Nanobody edits against a Rotaria protein-disulfide reductase

The target is a protein-disulfide reductase from Rotaria, possibly a single domain of it.

Target sequence: MATKFRDLLGESLLEVNTDQTSETYRKVPTSELENKVVAIYFSAHWCGPCQNFTPKLADCYMNVQSELHDRFDIVFVSSDNDEKSFEEYFQTMPWKAIPYSGSLMFLSIK

The site spans helical stretches at target Q51 to Q65 and E88 to T92, the loop residues M93 and P94, and a strand and loop from V16 to Q20. The binder is a 120-residue nanobody, numbered sequentially along its chain.

Starting design: EVQLVESGGGLVQAGGSLRLSCAASGFSVRTARTTWYRQAPGKEREWVAAIIFFDRTDYADSVKGRFTISRDNSKNTVYLQMNSLKPEDTAVYYCNVYVLIPGGGIQDYWGQGTQVTVSS

A model of the two together, with the target as the first chain:
Amino acid sequence: MATKFRDLLGESLLEVNTDQTSETYRKVPTSELENKVVAIYFSAHWCGPCQNFTPKLADCYMNVQSELHDRFDIVFVSSDNDEKSFEEYFQTMPWKAIPYSGSLMFLSIK
Amino acid sequence: EVQLVESGGGLVQAGGSLRLSCAASGFSVRTARTTWYRQAPGKEREWVAAIIFFDRTDYADSVKGRFTISRDNSKNTVYLQMNSLKPEDTAVYYCNVYVLIPGGGIQDYWGQGTQVTVSS
């Protein structure tokens, strides 16, 4: 079960951080998804409907997390055109993401 | 349409307290990163405190234990409670918001600032 997420999403995921450093996210092991129902969110900052949806999804996610105590998570897979756009967009998300390099690999698999 | 209005600044004696407010309109503070900065005359703008999702917070070392950032989602307002104030806390305090605006993309907004003056 644990290796299933690792095989699909890679060894590490990102989370947004509060640190005052130049890096506003941190790496966490993909094993943090163990025993959770995981939704995969394909999105990009240039997508108009996504700009409207992402804040609503964030609000819903925060409500779910307070009730379900980490039984559910979301992983963002970016279709952004460059890493800067990915990083800017991810800062608005309270969930996890695969690194941008992993998003390119993920999306190339048919 | 997005506005940030800081208030609560003023003149206070050393050791005193003030509570700053950053009232937001045009977006929800619940899903935004809100940061307080300050700038004293002749100095660079200094990061003070931030609040993000799930009320996760962080503080500059110079204010830890004295300042508390908090959020009231029903009033769409972020606060900075400043206790045990020192003359070196004298500055203009700004709130900054990093937020996704539908139709506008990712935006970085600043308030007008509120003056805090701590006399010795």
């Amino acid at each position: 079960m644990a290796t299933k997420f690792r095989d699909l999403l890679g060894e590490s995921l990102l989370e947004v951080n509060t640190d005052q450093t130049s890096e506003t996210y941190r790496k966490v092991p993909t094993s943090e998804l163990e025993n959770k129902v995981v939704a995969i969110y394909f999105s990009a900052h240039w997508c108009g409907p996504c700009q409207n949806f992402t804040p609503k999804l964030a609000d819903c996610y925060m409500n779910v997390q307070s009730e379900l105590h980490d039984r559910f998570d979301i992983v963002f897979v970016s279709s952004d055109n460059d890493e800067k756009s990915f990083e800017e967009y991810f800062q608005t998300m309270p969930w996890k993401a695969i690194p941008y390099s992993g998003s390119l690999m993920f999306l190339s698999i048919k | 349409e997005v506005q940030l209005v800081e208030s609560g600044g003023g003149l206070v004696q050393a050791g005193g307290s003030l509570r700053l407010s950053c009232a937001a309109s045009g977006f929800s503070v619940r899903t935004a990163r809100t940061t307080w900065y300050r700038q004293a005359p002749g100095k660079e703008r200094e990061w003070v405190a931030a609040i993000i999702f799930f009320d996760r917070t962080d503080y500059a070392d110079s204010v830890k234990g004295r300042f508390t950032i908090s959020r009231d989602n029903s009033k769409n307002t972020v606060y900075l409670q400043m206790n045990s104030l020192k003359p070196e806390d004298t500055a203009v305090y700004y709130c900054n918001v990093y937020v996704l605006i539908p139709g506008g993309g990712i935006q970085d907004y600043w308030g007008q600032g509120t003056q805090v003056t701590v006399s010795s």

All structures and binding effects here are predicted by computation, and none is measured. Each step edits the running best, initially the starting design, and is compared with it.

Step 1. The edits are F54V and D58Y, both in CDR2. Binder F54 rests against target Y61, M62 and Q65, while binder D58 touches target T18, close to the like-charged D19. The variant ranks far worse, with no reliable pose. Valine may be too short to replace the ring, or tyrosine too bulky beside T18.

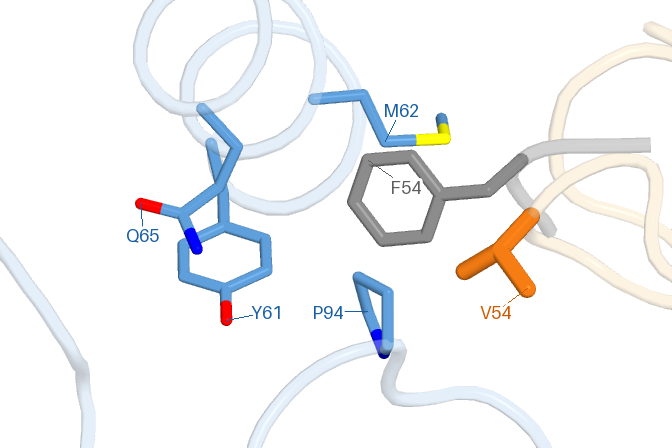
F54V overlaid on the earlier pose near target Y61, M62 and Q65, with the old side chain gray, the new one orange and target residues blue. These views use one predicted model apiece and draw its polar contacts as dashes; the text counts only contacts that most of the models share.

Step 2. D58N alone removes the binder's negative charge beside target T18 and D19. The ranking is essentially unchanged, and the starting design stays. N58 keeps the T18 contact and hydrogen-bonds to its backbone, but neither this nor the neutral side chain brings a clear predicted benefit.

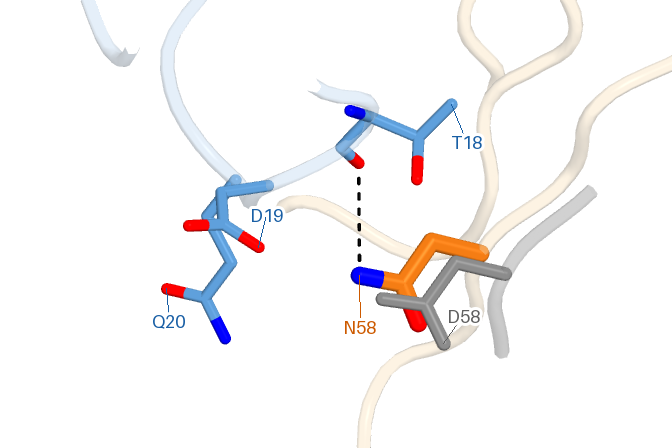
D58N beside target T18, D19 and Q20.

Step 3. T31R in CDR1 comes with I101L in CDR3. Binder T31 lies against target A58 and M62, and binder I101 only grazes target Q51. The predicted loss is large, and the binder's placement becomes uncertain. Arginine's length or leucine's different branching could be responsible, but the pair does not separate them.

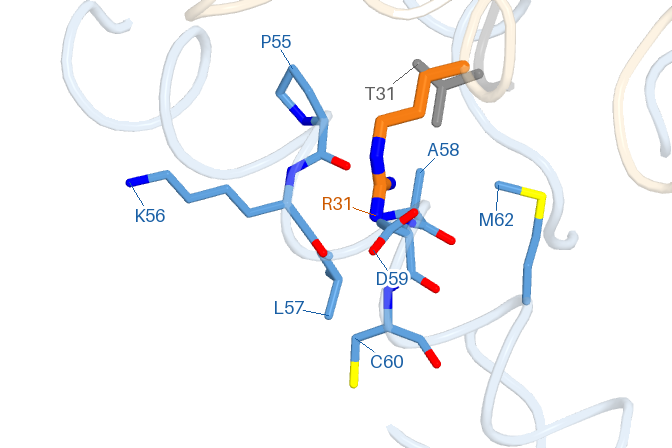
T31R overlaid on the earlier pose near target A58, D59 and M62.

Step 4. F54W enlarges the CDR2 ring that meets target Y61, M62 and Q65, and Y98N shrinks a CDR3 residue that brushes target E88 and Q91. This ranks far worse and yields no dependable complex. Both a smaller and a larger residue at 54 have now accompanied losses, suggesting a close fit for phenylalanine, although neither was tried alone.

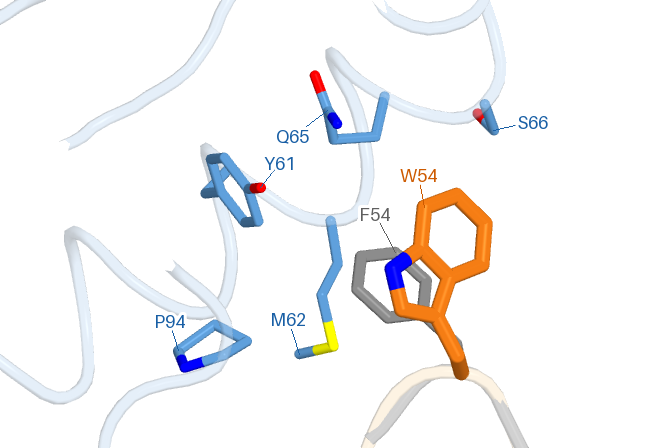
F54W overlaid on the earlier pose near target Y61, M62 and Q65.

Step 5. T31R, replacing the threonine against target A58 and M62, is paired with G104R at a CDR3 glycine that skims target Q51. The result is a predicted gain, and both edits enter the running best. Binder R31 lies along target P55, D59 and M62 and forms a salt bridge with D59, while binder R30 loses its own bridge to that residue. R104 still only skims Q51, but the surrounding loop adjusts: binder Y98 gains target T92, P102 moves from Q51 to P55, G103 makes a backbone hydrogen bond to N52, and L100 loses Y89. Either the new charge pairing or the loop adjustment could explain the gain. Since R31 is tolerated here, I101L becomes the likelier problem in step 3.

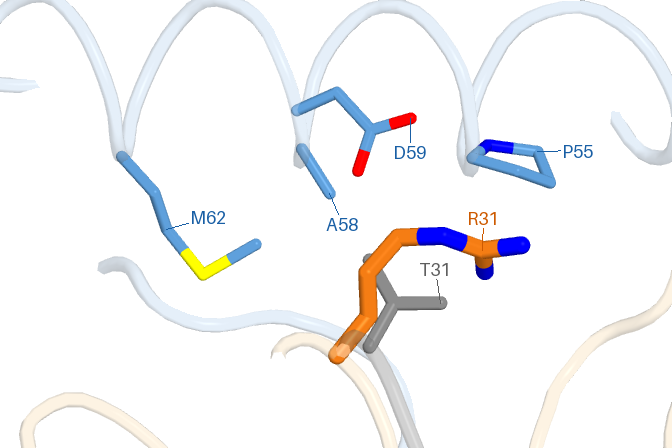
T31R among target P55, A58, D59 and M62.

Step 6. F53L and R56L both fall in CDR2. Binder F53 sits against target T92, M93 and P94, and binder R56 hydrogen-bonds to the backbone of target V16, near the positively charged R26. A large predicted loss follows, without a credible pose. Leucine offers less surface than phenylalanine and cannot make arginine's side-chain hydrogen bond, and these costs may outweigh any relief of repulsion.

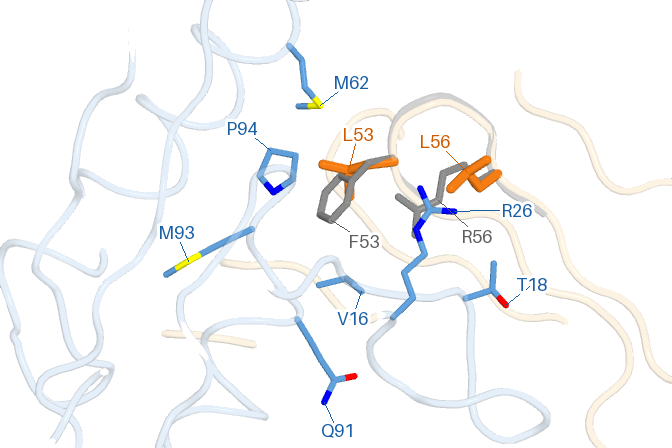
F53L and R56L overlaid on the earlier pose near target V16, R26, M93 and P94.

Step 7. G105L and I106L alter neighbouring CDR3 residues. Binder G105 has only a glancing contact with target Q51, while binder I106 nestles against target E88, Y89 and T92. The design ranks far worse and cannot be placed with confidence. The loop may need glycine's flexibility, or the surface may suit isoleucine's shape better than leucine's.

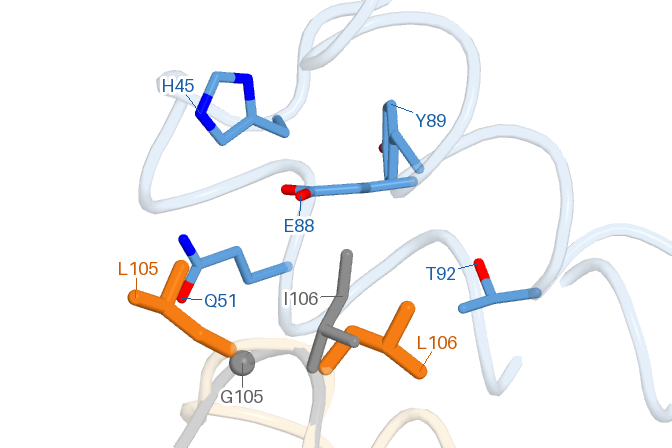
G105L and I106L overlaid on the earlier pose near target Q51, E88, Y89 and T92.

Step 8. R31F and G105Y introduce aromatic rings. Binder R31 contacts target P55 and M62 and pairs with D59, and binder G105 sits at the edge of target Q51. The predicted loss is again large, with no settled pose. Phenylalanine gives up the salt bridge and may crowd the helix, but a bulky residue at 105 is the feature shared with step 7.

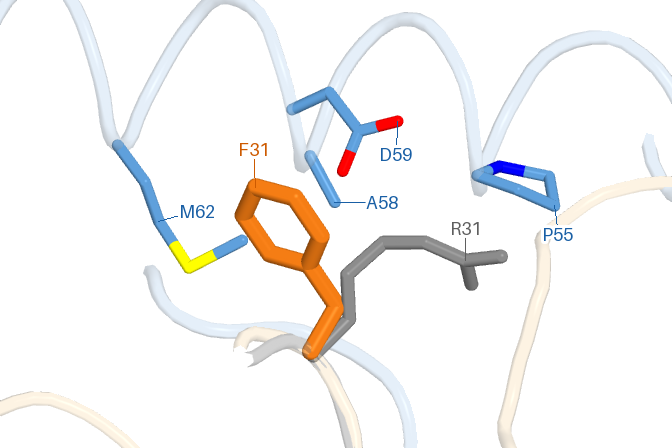
R31F overlaid on the earlier pose near target P55, D59 and M62.

Step 9. G103N and R104G change CDR3, where binder G103 makes a backbone hydrogen bond to target N52 and R104 lightly touches target Q51. The variant ranks worse and adopts a different pose. Binder N103 now touches target E32 and hydrogen-bonds to E15, K36 and K96, while the backbone of binder G104 bonds to target Q65. The starting design also had G104, so losing glycine at 103 is the more plausible cause of the move.

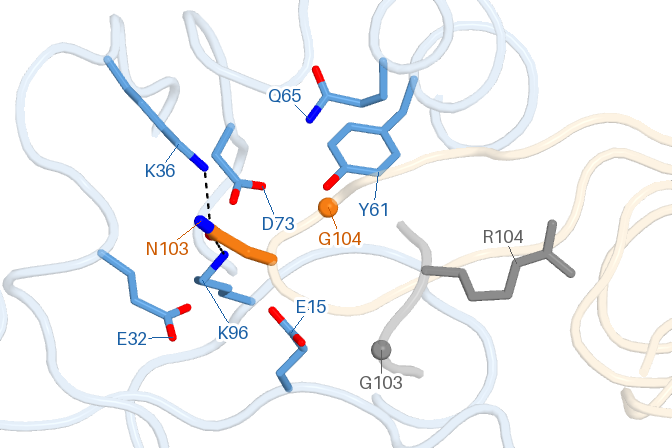
G103N and R104G, with the old binder overlaid on the new pose, near target E15, E32, K36, Q65 and K96.

Step 10. The CDR2 edits are I52T and R56K. Binder I52 covers target V16 and T18, and binder R56 donates a hydrogen bond to the V16 backbone. The pair ranks far worse, leaving the binding mode unresolved. Threonine reduces the nonpolar surface, and lysine keeps the charge but lacks arginine's reach and hydrogen-bonding geometry, so either may contribute.

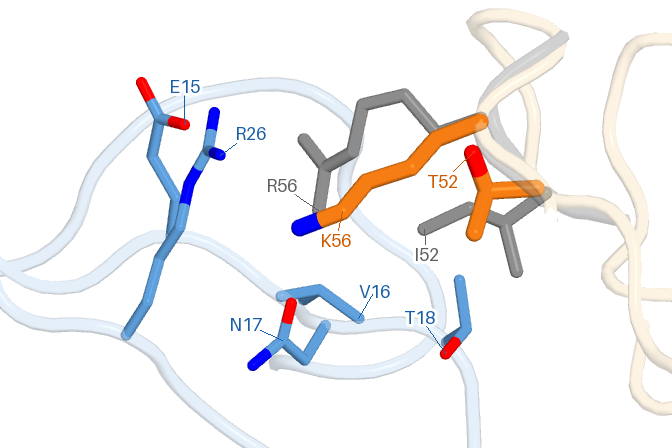
I52T and R56K overlaid on the earlier pose near target V16, T18 and R26.

Step 11. R30H in CDR1 accompanies R56Q in CDR2. Binder R30 leans on target M62 and hydrogen-bonds to N63, while binder R56 bonds to the target V16 backbone. The outcome is a large predicted loss with no trustworthy pose. Both replacements are shorter and may fall short of their partners. Every replacement of R56 has now ranked far worse, though always alongside another edit.

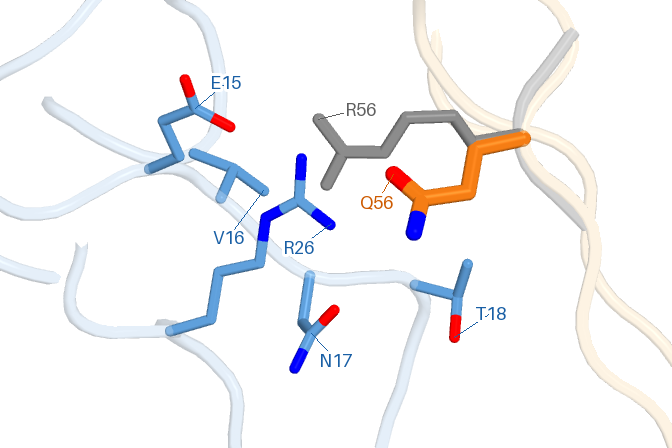
R56Q overlaid on the earlier pose near target V16, N17 and R26.

Step 12. D58N is applied alone, this time with R31 and R104 present. Binder D58 still touches target T18 and lies near D19. The design ranks better and becomes the running best. N58 hydrogen-bonds to D19, while binder I106 loses contact with target E88. Exchanging repulsion for a hydrogen bond plausibly helps. In step 2 the same edit bonded to T18 instead and made little difference, so its value seems to depend on the rest of the binder.

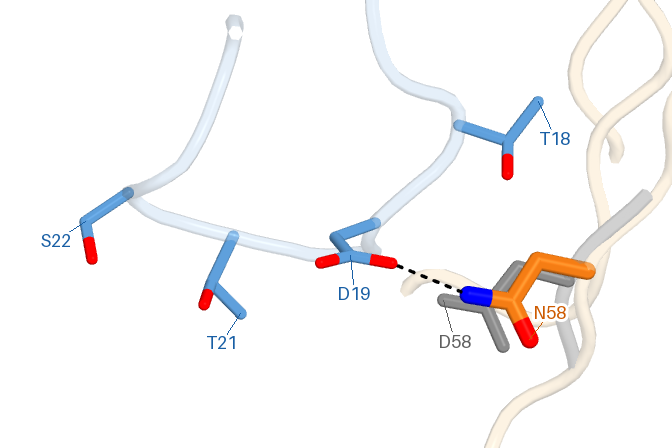
D58N beside target T18 and D19.

Step 13. I52V and F53L trim adjacent CDR2 side chains. Binder I52 meets target V16 and T18, and binder F53 lies across target M62, T92, M93 and P94. This ranks far worse, and no convincing arrangement emerges. Both residues stay hydrophobic, so size and shape probably matter. F53L recurs from step 6, which casts suspicion on it without isolating it.

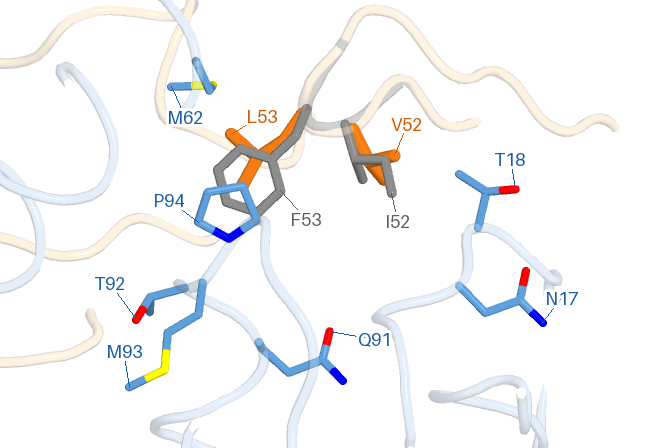
I52V and F53L overlaid on the earlier pose near target T18, M62, M93 and P94.

Step 14. R31L and R33Y replace CDR1 arginines. Binder R31 touches target P55 and forms a salt bridge with D59, while binder R33 hydrogen-bonds to target Q91 and the N17 backbone. The prediction is a large loss, with the pose left in doubt. Leucine cannot form the salt bridge, and a rigid tyrosine may be unable to link N17 and Q91.

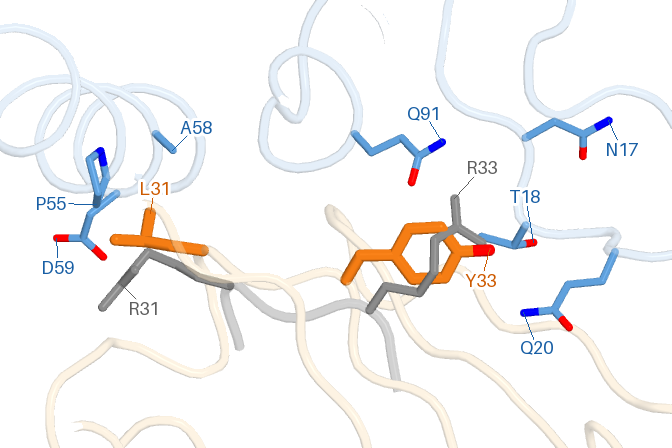
R31L and R33Y near target N17, P55, D59 and Q91.

Step 15. R31I is combined with N58G. Binder R31 contacts target P55 and pairs with D59, and binder N58 hydrogen-bonds to target D19. The variant ranks better, and both edits carry forward. I31 rests against D59, binder R30 regains its salt bridge to D59, and G58 only brushes target T18. R30 may make a second arginine unnecessary, while glycine keeps negative charge away from D19, but neither edit can be credited alone. A charge at 31 is evidently dispensable, so its removal is unlikely to explain steps 8 and 14 by itself.

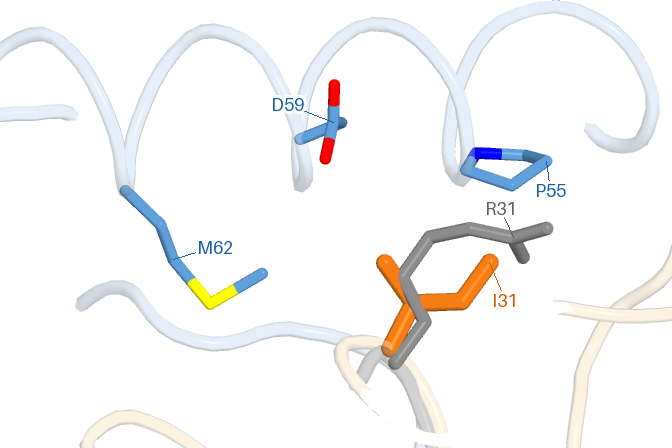
R31I near target P55, D59 and M62.

Step 16. G58D and R104L are made together. Binder G58 is in faint contact with target T18, and binder R104 has no persistent target partner. The result is a predicted loss, so the running best stands. D58 rests against T18, and L104 also lacks a steady contact. Restoring an acid near target D19 may be unfavorable, or position 104 may act indirectly, but the contacts do not settle this.

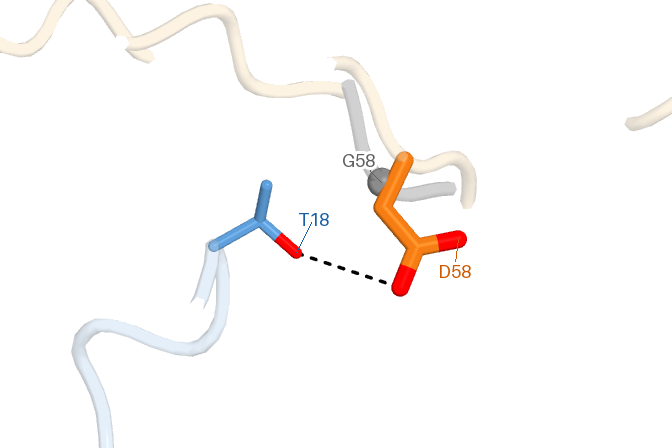
G58D beside target T18.

The overall best is the design from step 15, which differs from the start by T31I, D58G and G104R. It ranks far better than the starting design, and its interface is predicted with confidence.

Final design: EVQLVESGGGLVQAGGSLRLSCAASGFSVRIARTTWYRQAPGKEREWVAAIIFFDRTGYADSVKGRFTISRDNSKNTVYLQMNSLKPEDTAVYYCNVYVLIPGRGIQDYWGQGTQVTVSS

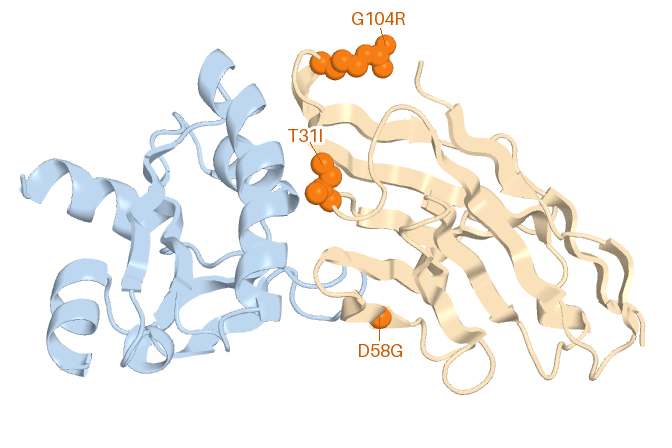
The final complex, with the target pale blue, the binder pale orange and side chains that differ from the start as orange spheres.

The predictions favor a hydrophobic CDR2, with binder I52 against target V16 and N17, F53 across V16, M62 and T92 to P94, and F54 against Y61, M62 and Q65. In CDR3, binder Y98, L100 and I106 gather around target T92, P102 meets P55, and the G103 backbone bonds to N52. Arginines supply the main polar links: binder R30 to target D59 and N63, R33 to N17 and Q91, and R56 to the V16 backbone. With R30 serving D59, isoleucine suits binder position 31. Position 58 does best uncharged, as glycine or asparagine, and R104 belongs to every improved design, though its contacts do not explain why.

Most of the evidence comes from paired edits, so the cautions are provisional. The predictions disfavor resizing binder I52, F53 or F54, replacing R30, R33 or R56, swapping isoleucine for leucine at 101 or 106, adding side chains at G103 or G105, and placing an acid beside target D19.